The target was a PAP2 superfamily protein from Actinomycetota.

Target sequence: MIDIQEFFTPFDERIDKFFLPLRDIPAANQILFAASNVADHSLIWFTLAAARGVRKGGASYATRAAFALLAESVLVNMGIKTIFRRKRPEWEGERPHEIRQPLTSSFPSGHASAAFTSLIILGDNDRLWPIYLGLALLIAPSRIHVRMHHASDVLAGAMVGIGYGMLIKKVFPISKSIKID

Starting binder sequence: SEEEKKELEFGRKFIESRIKMVEEILEDMEKNPEKYQHVKLNYAIYTIFKKVLEYALKVVKEWEKEAAQ

The two are predicted to dock like this:
Amino acid sequence: MIDIQEFFTPFDERIDKFFLPLRDIPAANQILFAASNVADHSLIWFTLAAARGVRKGGASYATRAAFALLAESVLVNMGIKTIFRRKRPEWEGERPHEIRQPLTSSFPSGHASAAFTSLIILGDNDRLWPIYLGLALLIAPSRIHVRMHHASDVLAGAMVGIGYGMLIKKVFPISKSIKID
Amino acid sequence: SEEEKKELEFGRKFIESRIKMVEEILEDMEKNPEKYQHVKLNYAIYTIFKKVLEYALKVVKEWEKEAAQ
Repeated sequence: MIDIQEFFTPFDERIDKFFLPLRDIPAANQILFAASNVADHSLIWFTLAAARGVRKGGASYATRAAFALLAESVLVNMGIKTIFRRKRPEWEGERPHEIRQPLTSSFPSGHASAAFTSLIILGDNDRLWPIYLGLALLIAPSRIHVRMHHASDVLAGAMVGIGYGMLIKKVFPISKSIKID
Repeated sequence: SEEEKKELEFGRKFIESRIKMVEEILEDMEKNPEKYQHVKLNYAIYTIFKKVLEYALKVVKEWEKEAAQ
């Protein structure tokens, strides 16, 4: 097991301080906790994949995305997280909203890796890719806000997700003969 | 083709499993209103997820029926 907490602490604390004012704003808590919750088990991404799959020309993209997301979850949760030991951040008192608290390593963020995998793979040849980007940029930082992951966990997760997504697109290409809309 | 039938079966079973997970989450929210009193936005979002998944399930089932002919 590798303990990386001491090497990233100054960066993580600086970014966490950026979220401090937001943690006192009820509207920000509702949005950011909801964003984290709806991305549990990649449900938002699987739902978006299903929606893409029934649009014209989308079935192959949805199938690739579903397999890639399942495999990515195994890679991160059974692979990368088992190598790294890291304690998740703490919230003083009670969190304002319910959130799932896994017992697995904090590093890397599974929500972030799934979000950016989905952006790359599901966004492939899809006019709706800006929506996927917006959701990824909401969901990934929300993990810092709710103090389930350090900023470095989220950054590493995003990098893993982007790299994995690009690899899958290269290894399993899909013809671009039909635009979705 | 046999590959198309397997892909459709995977899609149907996958969507069904996601619907079941969403239903379990919604049921938990309904049974434990005091636990979830501040997450009404999530209930609405998961309800939308269920509707989208159910529509996709209907479409995939129709494709399976066509592929079986």

All structures and effects on binding reported here came from computation, not experiment.

## Design 1

Scoring Val59Leu suggested much poorer binding to the target. In the starting binder, Val59 of helix 2 packed against target Val54. The variant had no reliable pose, so the longer leucine may have fitted poorly there. The starting binder remained the parent sequence, the best so far and the basis for the next design.

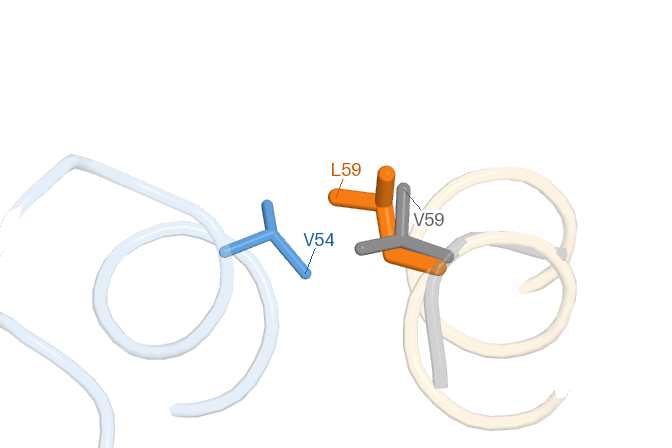
Val59Leu beside target Val54, with the old side chain gray, the new one orange and target residues blue. Throughout, dashed lines are the polar contacts of just the one model drawn; only those that persist from model to model count as bonds in the text.

## Design 2

The Phe49Leu/Leu53Ala form was predicted to grip the target far less tightly and was dropped. On helix 2, Phe49 had covered target Val38, Leu43, Ile44 and Thr47, while Leu53 also met Thr47. No dependable pose emerged, perhaps because two smaller side chains left this largely nonpolar patch underfilled.

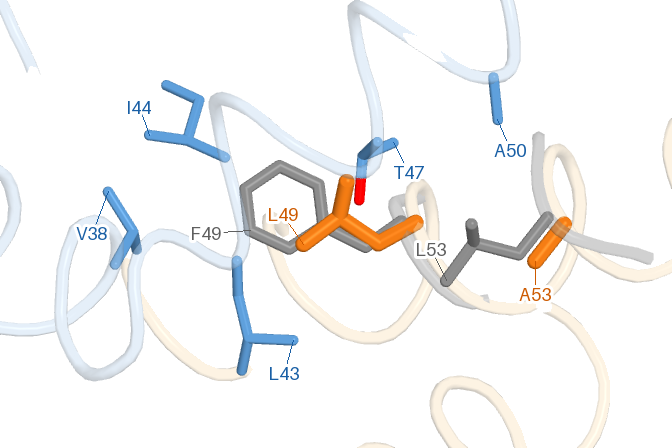
Phe49Leu/Leu53Ala with target Val38, Leu43, Ile44, Thr47 and Ala50.

## Design 3

Against the target, Tyr46His/Phe49Met made for a better predicted binder, which became the parent sequence. On helix 2, His46 kept tyrosine's packing on target Val38 but lost its hydrogen bond to the Asn37 backbone. Met49 retained target Val38, Ile44 and Thr47 but not Leu43, and binder Leu41 gained target Ile31. Flexible methionine may have settled better than a rigid ring, although neither substitution was tested alone.

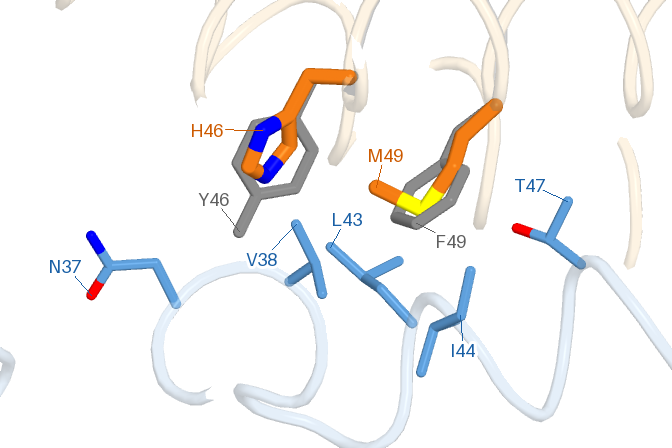
Tyr46His/Phe49Met with target Asn37, Val38, Leu43, Ile44 and Thr47.

## Design 4

With Phe10Lys/Leu53Tyr/Ala56Leu, predicted binding weakened sharply, and the parent sequence was kept. Phe10 on helix 1 had packed on target Phe67, and Leu53 and Ala56 on target Thr47 and Ala50, respectively. The variant could not be placed with confidence. Charge at a hydrophobic contact and crowding along helix 2 were both plausible causes.

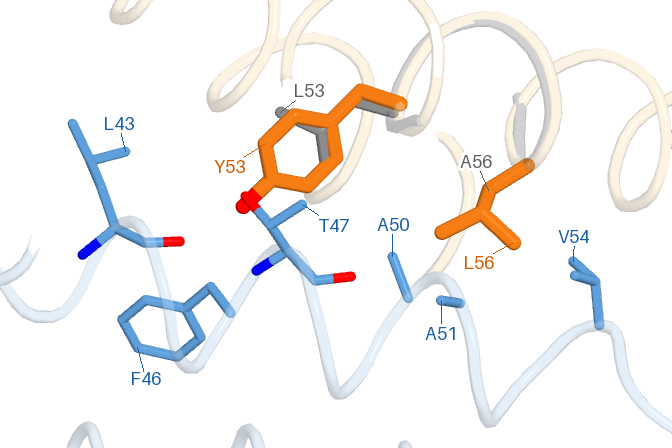
Leu53Tyr/Ala56Leu near target Phe46, Thr47, Ala50 and Val54.

## Design 5

Scoring Met49Thr pointed to much poorer binding, and it was discarded. Methionine had reached target Val38, Ile44 and Thr47, whereas threonine gave no reliable pose. This short, polar side chain probably could not span the patch that methionine and phenylalanine had both covered.

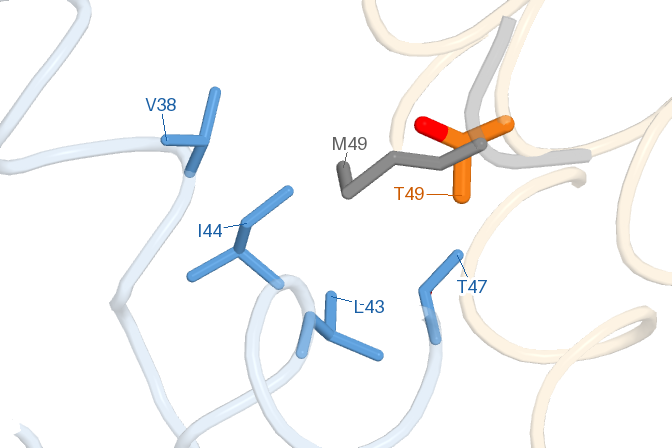
Met49Thr with target Val38, Leu43, Ile44 and Thr47.

## Design 6

The Leu41Asn/Leu53Glu/Ala56Leu form was expected to hold the target far less tightly and was not retained. Leu41 had packed on target Ile31 and Ala34, Leu53 on Thr47, and Ala56 on Ala50. The new pose was uncertain. Helix 2 had exchanged two hydrophobic contacts for groups that are costly to bury, and added bulk at position 56 may also have interfered.

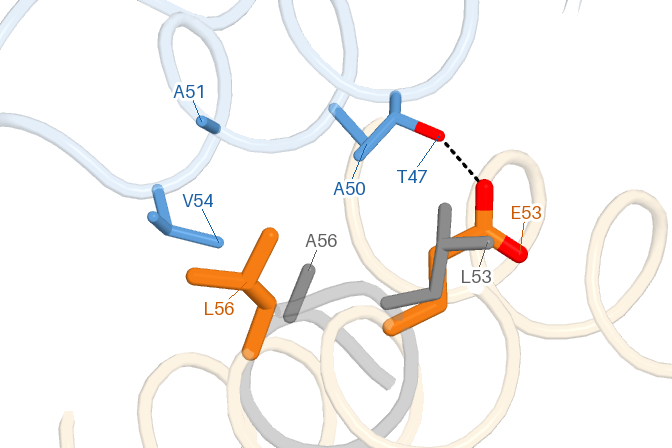
Leu53Glu/Ala56Leu near target Thr47, Ala50, Ala51 and Val54.

## Design 7

Asn42Ser/Leu53Val/Val59Phe made for a much worse binder in the predictions and was set aside. Asn42 had only grazed target Ala34, Asn37 and Val38, while Leu53 and Val59 rested on target Thr47 and Val54. No trustworthy pose resulted. As in Design 1, position 59 had grown, but the other substitutions could also have been responsible.

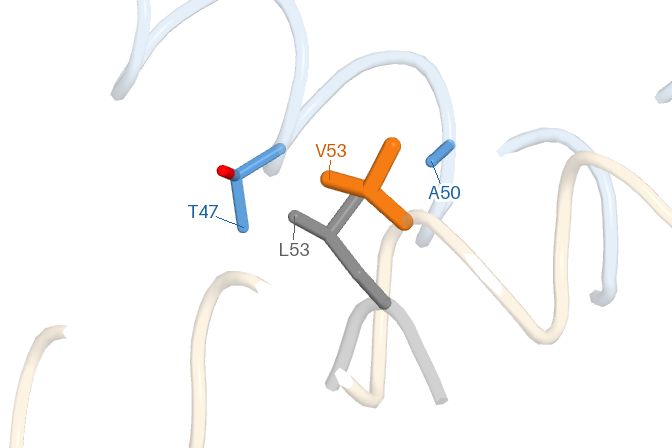
Leu53Val near target Thr47 and Ala50.

## Design 8

With His38Tyr, modelled binding improved, and the substitution entered the parent sequence. His38, in the loop between the helices, had lacked a persistent contact in the preceding parent. Tyr38 packed on target Asn29, Gln30 and Phe33, hydrogen-bonded to Asn29 and formed a backbone hydrogen bond with Glu98. Binder Asp28, Lys35 and Tyr36 also gained contacts with target His97. The larger ring and its hydroxyl apparently anchored the loop on this partly polar surface.

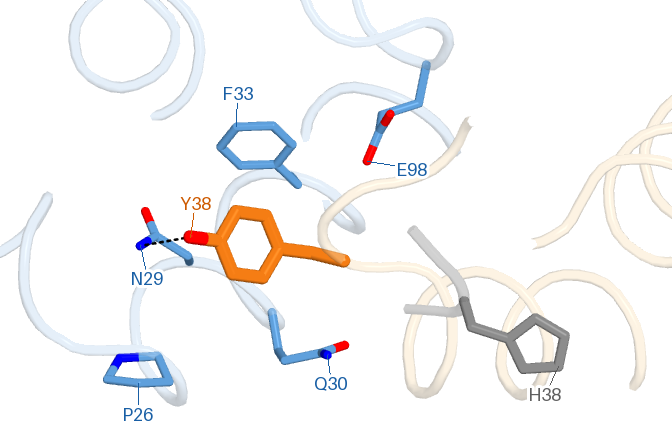
His38Tyr with target Pro26, Asn29, Gln30, Phe33 and Glu98.

## Design 9

Scoring Leu41Met suggested essentially unchanged binding, so leucine stayed. Methionine reproduced the packing on target Gln30, Ile31 and Ala34 and the backbone hydrogen bond to Gln30, although binder Phe14 lost target Ala66. Either hydrophobic side chain seemed adequate here.

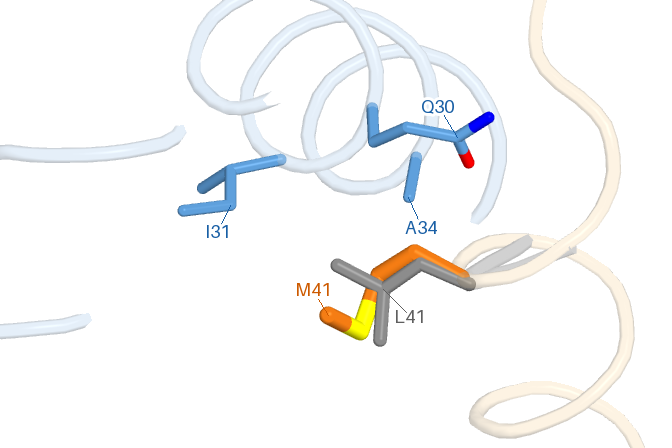
Leu41Met with target Gln30, Ile31 and Ala34.

## Design 10

The Asp28Asn/Lys35Val form was predicted to grip the target about as tightly and was not adopted. Asp28 on helix 1 had hydrogen-bonded to target His97, and loop residue Lys35 had packed on it; neither replacement kept a lasting contact. Binder Tyr36 also lost target His97 and Glu98, while Phe14 traded target Ala66 for Leu70. The contacts around His97 thus appeared to contribute little.

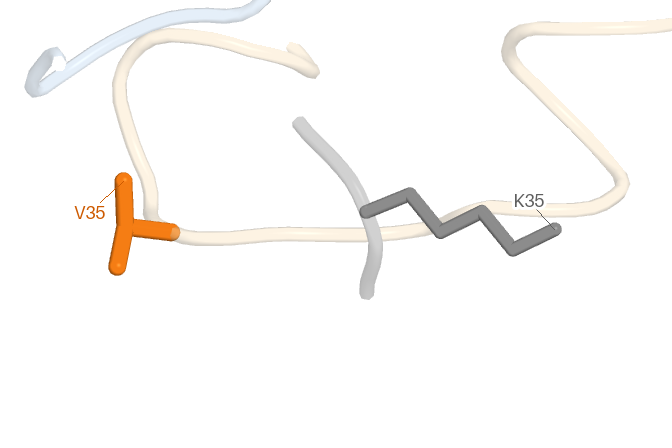
Lys35Val, with no target residue near enough to be drawn.

## Design 11

Asp28Gln made for a binder of similar predicted strength, leaving the parent sequence in place. Glutamine lost the hydrogen bond to target His97. The binder loop rearranged its contacts, with Lys35 and Gln37 forming backbone hydrogen bonds to target Glu98 and Pro96, respectively. The Asp28 bond again seemed dispensable.

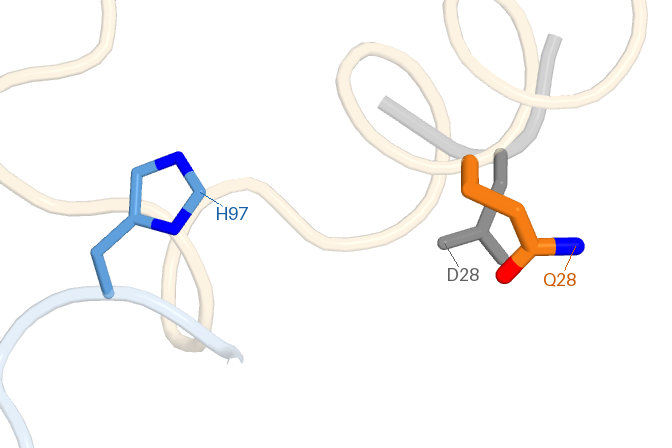
Asp28Gln beside target His97.

## Design 12

With Val52Ile, computed binding held roughly steady, and valine was retained. Both side chains packed on target Thr47 from helix 2, and the extra carbon found no new partner. Elsewhere, binder Phe14 lost target Ala66.

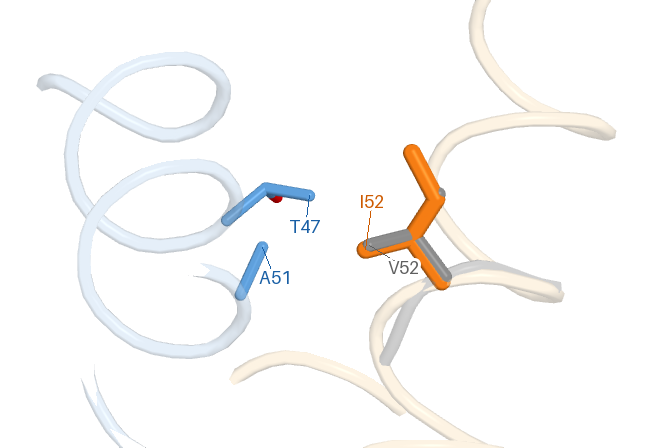
Val52Ile with target Thr47 and Ala51.

## Design 13

Scoring Arg18Lys/Lys40Ala/Leu41Glu suggested much poorer binding, and the design was dropped. On helix 1, Lys18 kept arginine's contact with target Phe46 but lost Leu43. Ala40 gave up a marginal contact with target Gln30. Glu41 hydrogen-bonded to Gln30 but lost leucine's packing on Gln30, Ile31 and Ala34, and several contacts with target His97 and Glu98 disappeared. Lost hydrophobic packing was a likely cause, though no substitution was isolated.

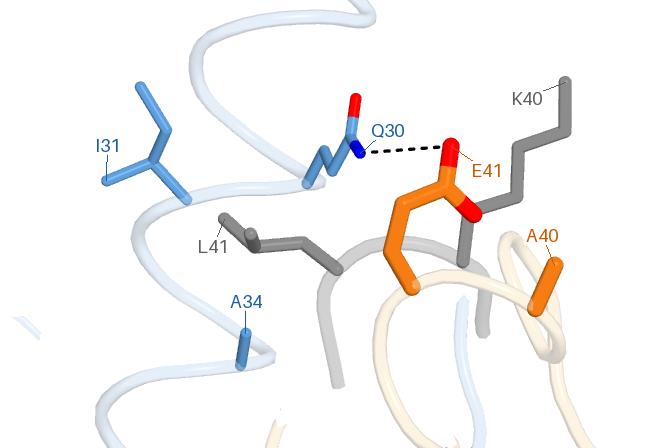
Lys40Ala/Leu41Glu with target Gln30, Ile31 and Ala34.

## Design 14

The Gly11Asn/Phe14Trp/Ile48Arg form was predicted to grip the target more tightly and became the parent sequence. On helix 1, Gly11 had made no lasting contact, whereas Asn11 hydrogen-bonded to target Thr63 and the Ala59 backbone. Trp14 kept phenylalanine's packing on target Phe46 and Ala66 and added Ala49, Ala50 and Ala62, whose small side chains presumably left room for the larger ring. Binder Glu7 gained packing on target Ala59 and Ser60 and a hydrogen bond to Ser60. Position 48 had no stable contact before or after. The helix 1 contacts offered the likeliest explanation, but individual contributions were unresolved.

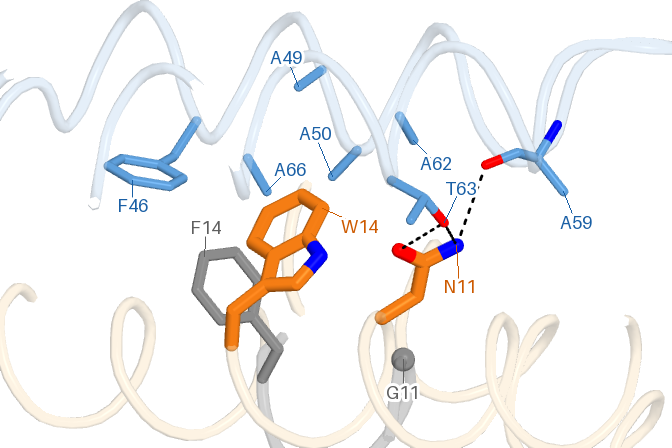
Gly11Asn/Phe14Trp with target Phe46, Ala49, Ala50, Ala59, Ala62, Thr63 and Ala66.

## Design 15

Phe10Tyr made for a much worse predicted binder and was not kept. Phe10 had packed on target Thr63, Ala66, Phe67 and Leu70. The variant adopted a different pose, with Tyr10 against target His41 and Arg100. The added hydroxyl was probably hard to accommodate in the original, mostly nonpolar site.

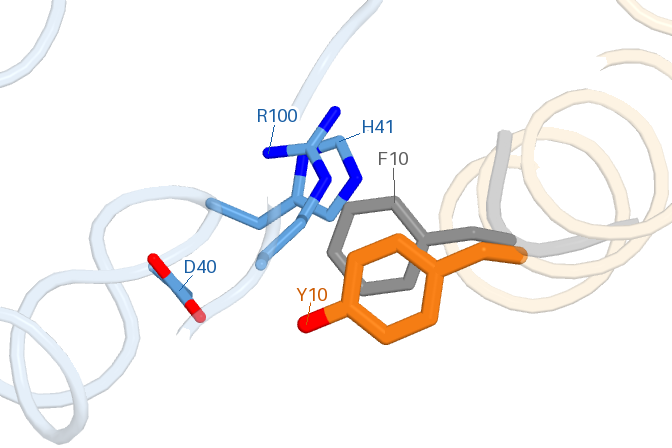
Phe10Tyr with target Asp40, His41 and Arg100.

## Final design and target preferences

Design 14 was the best overall, with a confidently modelled interface and far better predicted binding than the starting binder. It carried Gly11Asn/Phe14Trp/His38Tyr/Tyr46His/Ile48Arg/Phe49Met.

Final binder sequence: SEEEKKELEFNRKWIESRIKMVEEILEDMEKNPEKYQYVKLNYAIHTRMKKVLEYALKVVKEWEKEAAQ

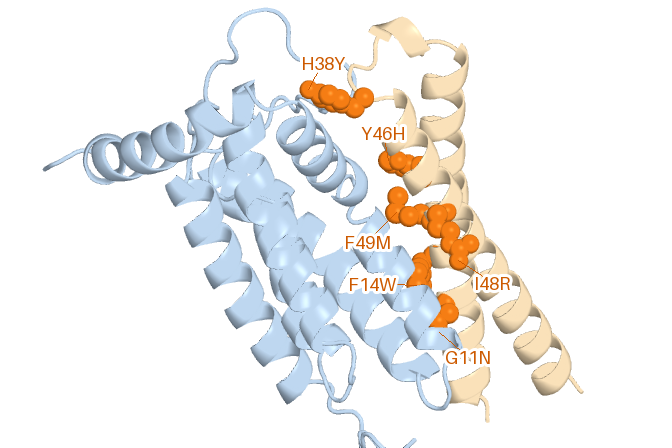
The final complex, with the target pale blue, the binder pale orange and side chains that differ from the start as orange spheres.

The predictions favored hydrophobic coverage of the target's helices, with hydrogen bonds at the margins. On binder helix 1, this meant phenylalanine at position 10 against target Phe67 and Leu70, and tryptophan at 14 over the alanine-rich surface beside target Phe46, introduced together with Asn11 facing Thr63. In the loop, Tyr38 was preferred against target Asn29 and Gln30. Helix 2 did best with leucine or methionine at 41 against target Ala34, and methionine at 49 across target Val38, Ile44 and Thr47, introduced together with His46.

Binder positions 28, 35 and 52 tolerated the substitutions tried. The predictions disfavored tyrosine at 10, threonine at 49 and leucine at 59. Polar residues at 41, any replacement of Leu53 and leucine at 56 also accompanied large predicted losses, although these were tested only in combination.